# Fitting a helical minibinder to a Vibrio DUF2059 protein

The site on this DUF2059 domain-containing protein from Vibrio poses a problem of mixed chemistry. Its helices display aliphatic, aromatic and methionine side chains among polar and charged groups. Covering nonpolar surface is generally favorable, but stripping water from a polar group costs energy unless a new partner replaces it.

Target sequence: MLLVLPLHVMASEETKLEKLSELLEIMDMDAIVETIHAQVNEVTIQASKELNVSESKQAIIEQYYQDVNQMLREEVSWAKLKPMTMDVYMRQFTEAEISAMLAFYQTDEGQSILKKMPQVTQESMILSQTMMQNLAPRLQARIKQLHADIEEQ

Starting binder, a two-helix design of 64 residues: SARLVAAPLAAYLFMRGFLLELIGDSLVEDAKTSDGEDREIKREFARRLFRYAQGLYEFARSLI

This is the structural model for those sequences.
Amino acid sequence: MLLVLPLHVMASEETKLEKLSELLEIMDMDAIVETIHAQVNEVTIQASKELNVSESKQAIIEQYYQDVNQMLREEVSWAKLKPMTMDVYMRQFTEAEISAMLAFYQTDEGQSILKKMPQVTQESMILSQTMMQNLAPRLQARIKQLHADIEEQ
Amino acid sequence: SARLVAAPLAAYLFMRGFLLELIGDSLVEDAKTSDGEDREIKREFARRLFRYAQGLYEFARSLI
Repeated sequence: MLLVLPLHVMASEETKLEKLSELLEIMDMDAIVETIHAQVNEVTIQASKELNVSESKQAIIEQYYQDVNQMLREEVSWAKLKPMTMDVYMRQFTEAEISAMLAFYQTDEGQSILKKMPQVTQESMILSQTMMQNLAPRLQARIKQLHADIEEQ
Repeated sequence: SARLVAAPLAAYLFMRGFLLELIGDSLVEDAKTSDGEDREIKREFARRLFRYAQGLYEFARSLI
């Protein structure tokens, strides 16, 4: 038995899909994906330097991850991500939510926010990690004191 | 709503973490056919990338 959808549901899905396609187009997803690859490469370079290996081994490591990064740019591109991204958005968001996103990101302010997202997320992540680094020893010290207090009982 | 703004930020962080994990997975696989110091260097490199990715995932989840 074939599954038959009502005509107005099919037309609504086509409208939602068209709005979603336009939304992802105005977001300039090609540029966003390239920015992500560039930031991944930057992190990979930094992590490799922290290994503190000889200069000859460093050069080998750098060539290795440059080759892997190039392969990732080819295999994880917006062209390949787009169908998957659209499927996720169609399942997770309503047409009204997609319309609201489209309307917002078409504004000058929406476009400005999109262009600032990479820097904002990078700085926010660094701040979060810094907070955890500062809190971890203080938390460990308070846990150690708690153990000592319990043992005195 | 805050979800409409925060979801793209979370997606951005998840994708960064995913790519770092793929590089780390490649290193782990390549380490299986390496020996001695080279194997340990590749494993340590992968561990650092996985740790970075986990930090990105934790932050991304906190936004949503």

All structures and binding effects described here are computed rather than measured. Each round edits the working design, the best binder so far.

## Round 1: p.Tyr12Leu

Binder Tyr12, on the first helix, touches target Ile32, Ile36 and Pro118 and hydrogen-bonds to Gln39. What p.Tyr12Leu does to predicted binding is essentially nothing. Leucine meets target Ile36, Met117 and Thr121, so new packing may offset the lost contacts. Tyrosine stays.

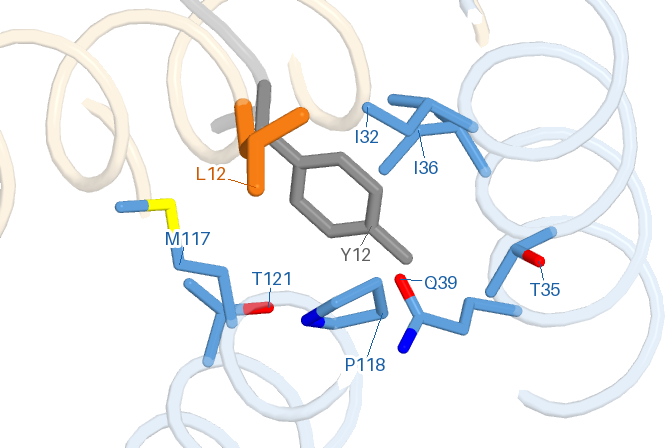
The p.Tyr12Leu edit, with the old side chain gray, the new one orange, and target residues including Ile36, Gln39 and Met117 blue. Throughout, dashed lines are the polar contacts of just the one model drawn; only those that persist from model to model count as bonds in the text.

## Round 2: p.Phe45His

Binder Phe45, on the second helix, sits among target Thr44, Ala47, Ser48, Leu51, Ile61 and Tyr65. In this model, p.Phe45His appears to leave the binder far worse at binding. No reliable pose emerges, but histidine is plausibly too small and polar for this pocket. Phenylalanine stays.

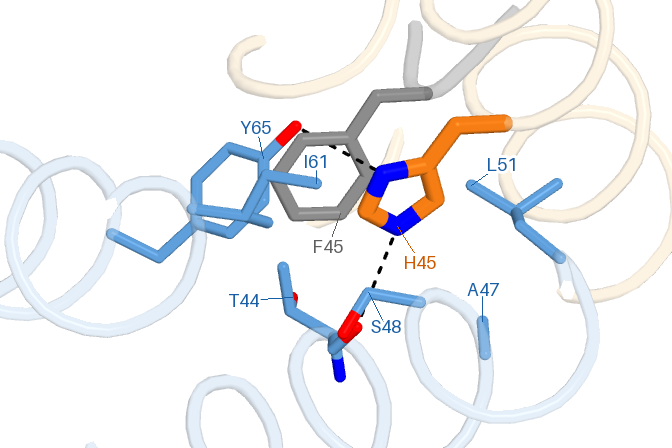
The p.Phe45His edit amid target Leu51, Ile61 and Tyr65.

## Round 3: p.Arg48Glu

Binder Arg48 forms a salt bridge with target Glu50. Compared with the working design, the binder carrying p.Arg48Glu shows a large loss of predicted affinity and is dropped. Its placement is uncertain, though reversing the charge likely turns attraction into repulsion.

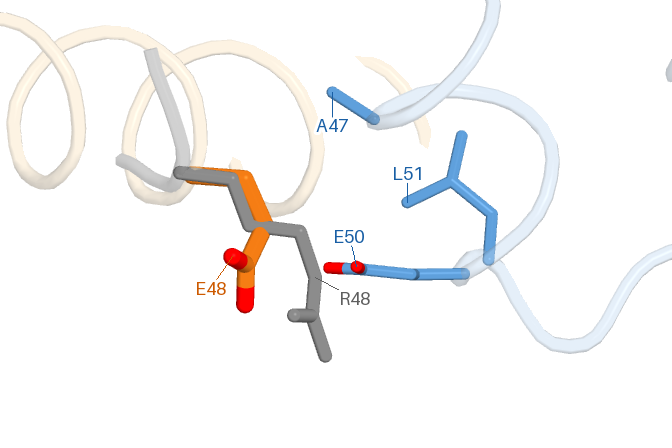
The p.Arg48Glu edit beside target Glu50 and Leu51.

## Round 4: p.Ile41Tyr

Binder Ile41 rests against target Val53, Lys57 and Ile61. Once p.Ile41Tyr is made, the binder is expected to bind much more loosely. The complex cannot be modelled with confidence; perhaps the ring is too bulky for this space. Isoleucine remains.

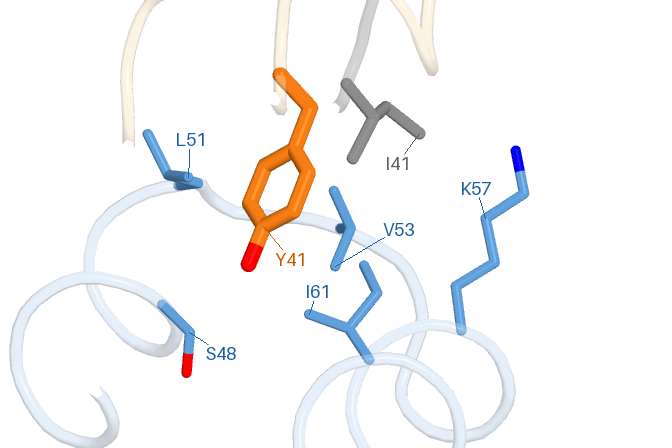
The p.Ile41Tyr edit near target Val53, Lys57 and Ile61.

## Round 5: p.Leu19Pro

Binder Leu19 contacts target His37, Val40 and Val76. The p.Leu19Pro variant is predicted to bind far worse and is discarded. It has no dependable pose. Proline lacks the backbone NH needed for helical hydrogen bonding, so it probably distorts the first helix.

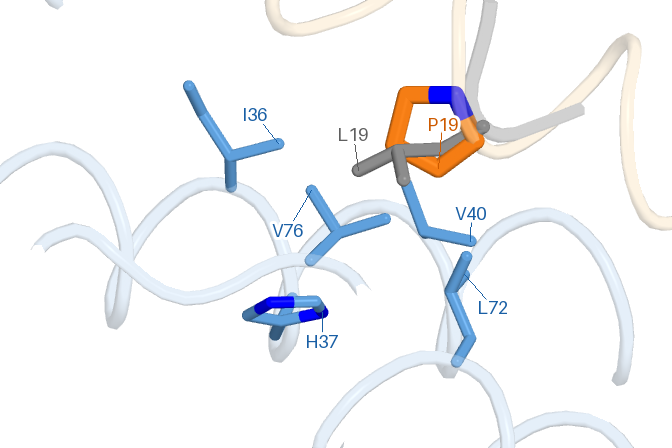
The p.Leu19Pro edit facing target His37, Val40 and Val76.

## Round 6: p.Leu20Lys

Binder Leu20 lies against target Val40 and Val43. Introduced into the binder, p.Leu20Lys severely compromises computed affinity. The new contacts are uncertain, but burying a charge against valines is likely costly. Leucine stays.

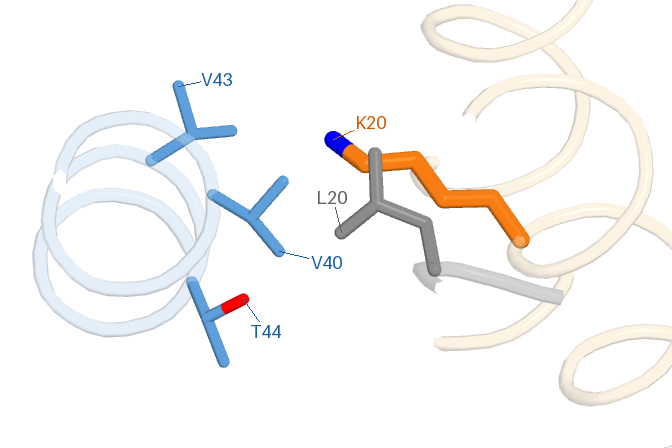
The p.Leu20Lys edit beside target Val40, Val43 and Thr44.

## Round 7: p.Leu20Asn

The same valine-facing binder leucine now becomes a neutral amide. What p.Leu20Asn does to predicted binding is reduce it sharply, again without a trustworthy pose. Together, the two edits suggest a need for nonpolar packing, beyond merely avoiding charge. Leucine is retained.

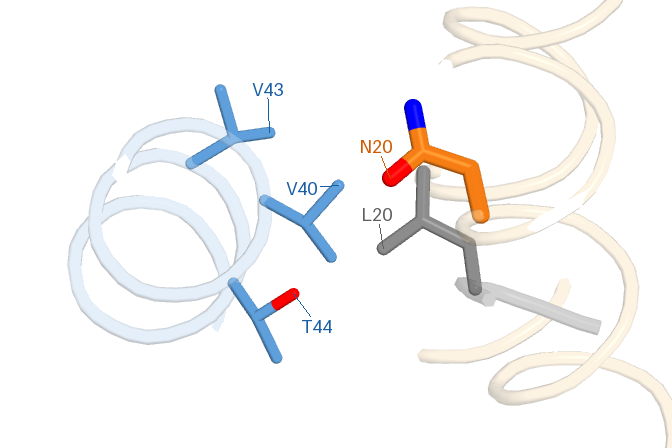
The p.Leu20Asn edit beside target Val40, Val43 and Thr44.

## Round 8: p.Leu49Lys

Binder Leu49 only grazes target Thr44 and Ala47. In this model, p.Leu49Lys appears to leave a much poorer binder with no clear placement, and it is dropped. Such light contacts do not explain the loss; leucine may help hold the binder's own helices together.

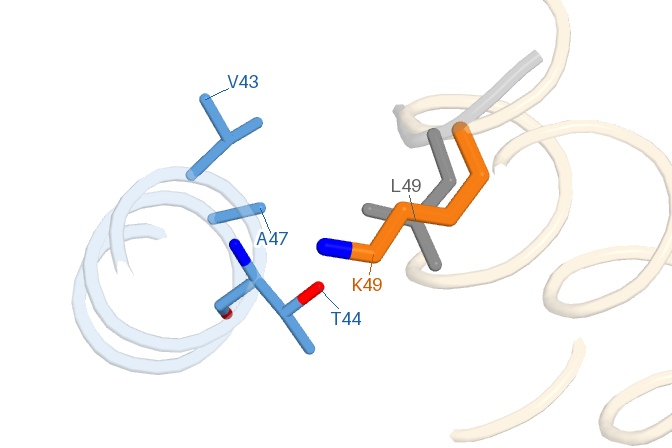
The p.Leu49Lys edit overlaid on the earlier design's pose, near target Thr44 and Ala47.

## Round 9: p.Phe45Met

This edit returns to binder Phe45, in the pocket bordered by target Leu51, Ile61 and Tyr65. Against the working design, p.Phe45Met shows a large loss of computed affinity and yields no convincing pose. Since neither flexible methionine nor polar histidine substitutes, the pocket seems to need a broad hydrophobic ring. Phenylalanine remains.

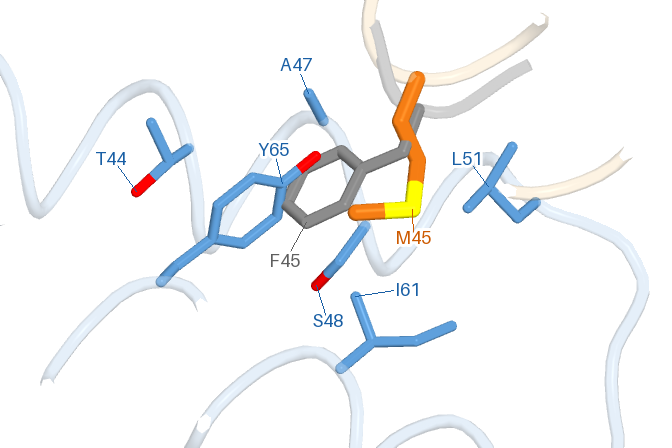
The p.Phe45Met edit amid target Leu51, Ile61 and Tyr65.

## Round 10: p.Arg16Ile

Binder Arg16 touches target Ile36 and Gln39 and hydrogen-bonds to Gln122. With p.Arg16Ile in place, the binder is predicted to bind much more tightly, and it becomes the working design.

Isoleucine gives up the hydrogen bond, keeps target Ile36 and Gln39, and adds Val40 and Thr121. Among shifts elsewhere, binder Val5 gains a backbone hydrogen bond with target Tyr105. A compact hydrocarbon probably suits this largely nonpolar patch better than a charge does.

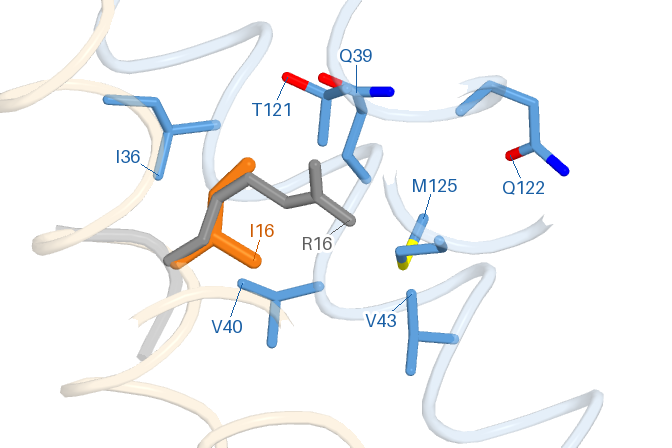
The p.Arg16Ile edit among target Ile36, Gln39, Val40, Thr121 and Gln122.

## Round 11: p.Pro8Glu/p.Tyr52Lys/p.Phe59Leu

In the working design, binder Pro8 touches target Met27 and Tyr105, and binder Phe59 touches target Ser124. Binder Tyr52 lies against target Val43, Met125 and Gln129, hydrogen-bonding to Glu50 and Gln129. The p.Pro8Glu/p.Tyr52Lys/p.Phe59Leu variant is predicted to bind better, and all three edits carry forward.

Glu8 now meets target Met117, Lys52 meets target Val43 and Ala47, and Leu59 retains target Ser124. Removing proline may steady the first helix, but no edit can be credited individually.

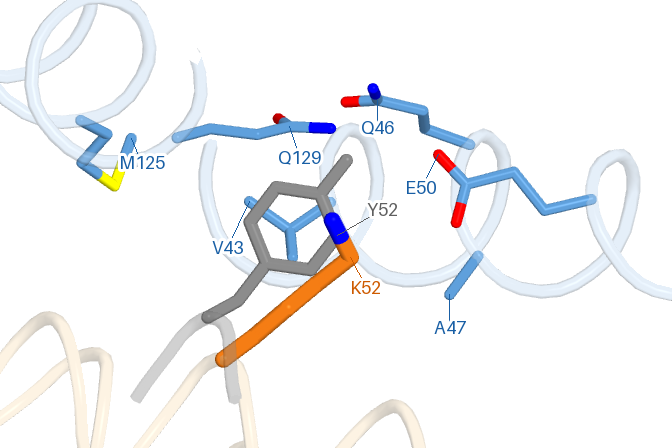
The p.Tyr52Lys edit near target Val43, Ala47, Glu50 and Gln129.

## Round 12: p.Leu4Met

Binder Leu4 nestles against target Met101, Phe104 and Tyr105. Introducing p.Leu4Met leaves modelled affinity about the same. Methionine reaches the same partners, suggesting that either hydrophobic chain suffices. Leucine stays.

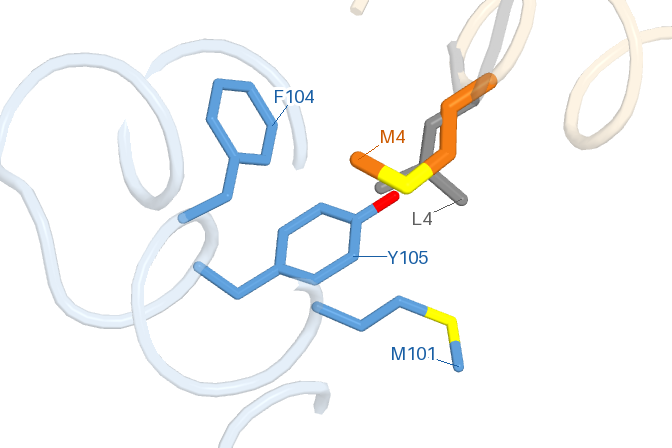
The p.Leu4Met edit against target Met101, Phe104 and Tyr105.

## Round 13: p.Ser1Ile/p.Ile23Ser/p.Arg48Tyr

On the binder, Ser1 brushes target Phe104, Ile23 touches target Leu72, and Arg48 pairs with target Glu50. The predicted effect of p.Ser1Ile/p.Ile23Ser/p.Arg48Tyr is to reduce binding greatly, so none is kept. The pose is unresolved. Losing the salt bridge and shrinking a hydrophobic side chain could both contribute.

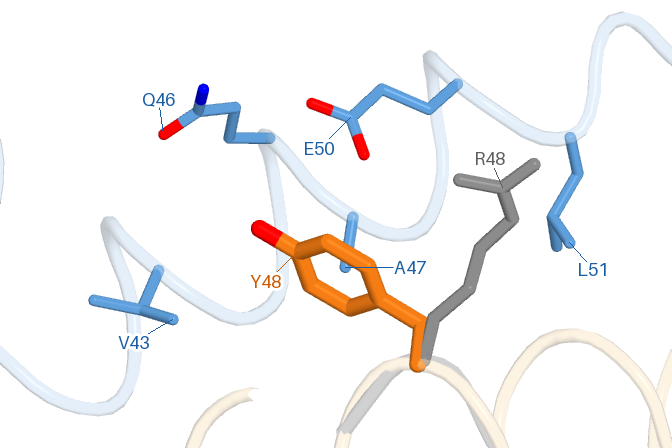
The p.Arg48Tyr edit overlaid on the earlier design's pose, near target Ala47 and Glu50.

## Round 14: p.Tyr12Arg

Binder Tyr12 now contacts target Ile32, Met117 and Thr121. In this model, p.Tyr12Arg appears to leave the binder better at binding, and it joins the working design.

Arginine keeps target Ile32 and Met117 and forms no new salt bridge, so the contacts do not explain the gain. Leucine is also tolerated in round 1, suggesting that the ring is dispensable. Arginine's stem may supply packing while its tip stays hydrated.

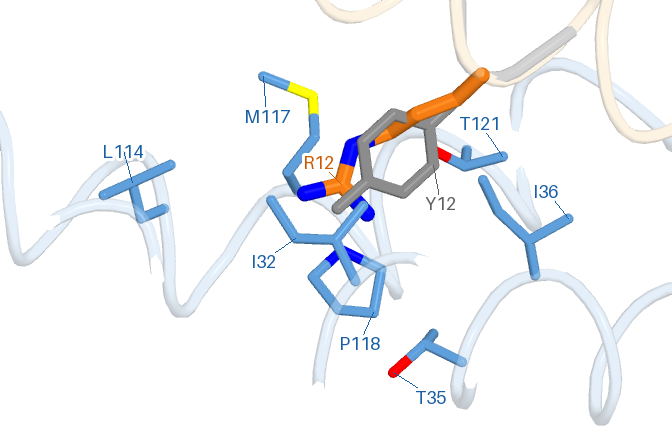
The p.Tyr12Arg edit near target Ile32, Met117 and Thr121.

## Round 15: p.Ile16Leu/p.Leu19Gln/p.Arg48Leu

On the binder, Ile16 touches target Ile36, Gln39, Val40 and Met125; Leu19 touches target His37, Val40 and Val76; and Arg48 bridges to target Glu50. Compared with the working design, p.Ile16Leu/p.Leu19Gln/p.Arg48Leu shows a loss of predicted affinity and is set aside.

Leu16 keeps the same partners. Gln19 hydrogen-bonds to target His37 and retains Val40 but loses Val76, while Leu48 rests on target Ala47 and Glu50 without a charge pair. These last two edits seem the likelier causes, though neither is isolated.

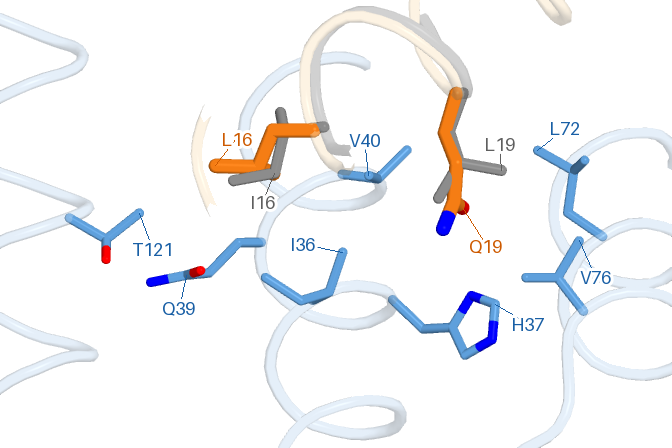
The p.Ile16Leu/p.Leu19Gln edits near target Ile36, His37, Val40 and Val76.

## Round 16: p.Leu4Met/p.Ile23Met/p.Gly55Thr

On the binder, Leu4 contacts target Met101, Phe104 and Tyr105; Ile23 contacts target Leu72; and Gly55 skims target Ser128 and Met132. With p.Leu4Met/p.Ile23Met/p.Gly55Thr, the binder is expected to bind about as before, so the working design stands.

Met4 preserves its contacts, Met23 shifts to target Tyr65, Val68 and Asn69, and Thr55 just reaches target Ser128. The variant may simply exchange comparable packing.

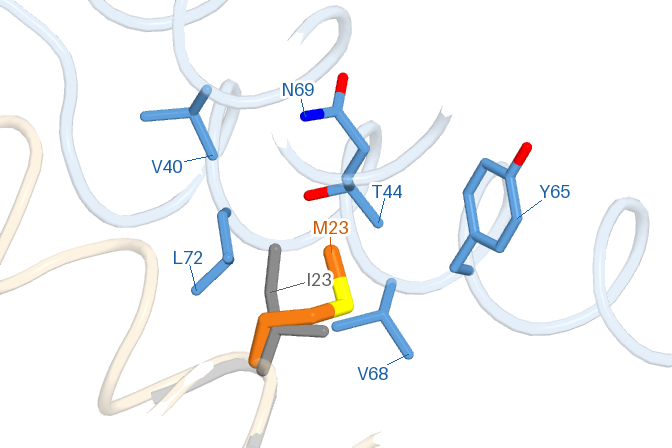
The p.Ile23Met edit near target Tyr65, Val68, Asn69 and Leu72.

## Round 17: p.Lys52Val

Binder Lys52 lies along target Val43 and Ala47 and, in the current model, hydrogen-bonds to Gln129. The p.Lys52Val variant is predicted to bind far worse, has no reliable pose, and is dropped. Tyrosine and lysine both offer reach and a polar tip. Valine's lack of both, along with its weak helix preference, may account for the loss.

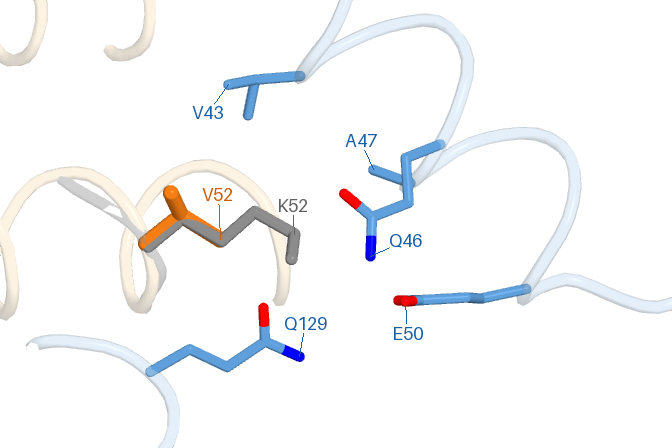
The p.Lys52Val edit overlaid on the earlier design's pose, near target Val43, Ala47 and Gln129.

## The final design

The best design overall carries p.Pro8Glu/p.Tyr12Arg/p.Arg16Ile/p.Tyr52Lys/p.Phe59Leu. It is predicted to bind far better than the start, with a confidently modelled interface.

Final sequence: SARLVAAELAARLFMIGFLLELIGDSLVEDAKTSDGEDREIKREFARRLFRKAQGLYELARSLI

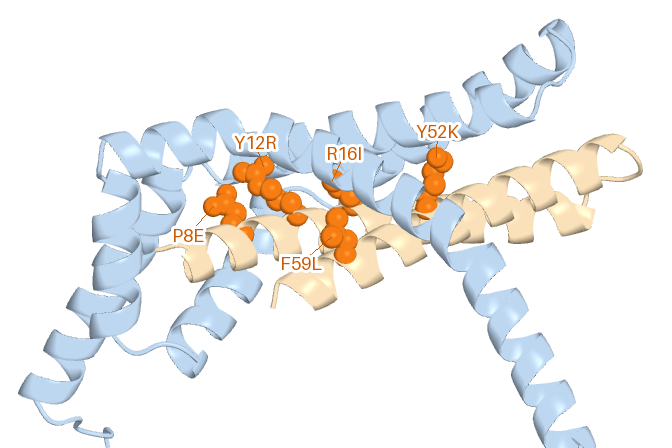
The final complex, with the target pale blue, the binder pale orange and side chains that differ from the start as orange spheres.

## What this target wants

The predictions favor a hydrophobic face on the binder's first helix, with aliphatic residues at 16, 19 and 20 covering target Ile36, Val40 and Val43. Isoleucine in place of arginine at 16 gives the clearest computed gain. Binder position 12 prefers arginine to tyrosine, and position 4 accepts leucine or methionine.

On the second helix, they favor isoleucine at 41, phenylalanine at 45 for the pocket around target Ile61 and Tyr65, and arginine at 48 opposite target Glu50. Binder position 49 favors leucine despite its slight contact, and 52 appears to need a long side chain with a polar end.

The predictions disfavor polar residues at binder position 20, proline at 19, tyrosine at 41, histidine or methionine at 45, charge reversal at 48, lysine at 49 and valine at 52. Overall, they point to well-fitted nonpolar side chains on intact helices, with charges placed where they can find a partner or remain in water.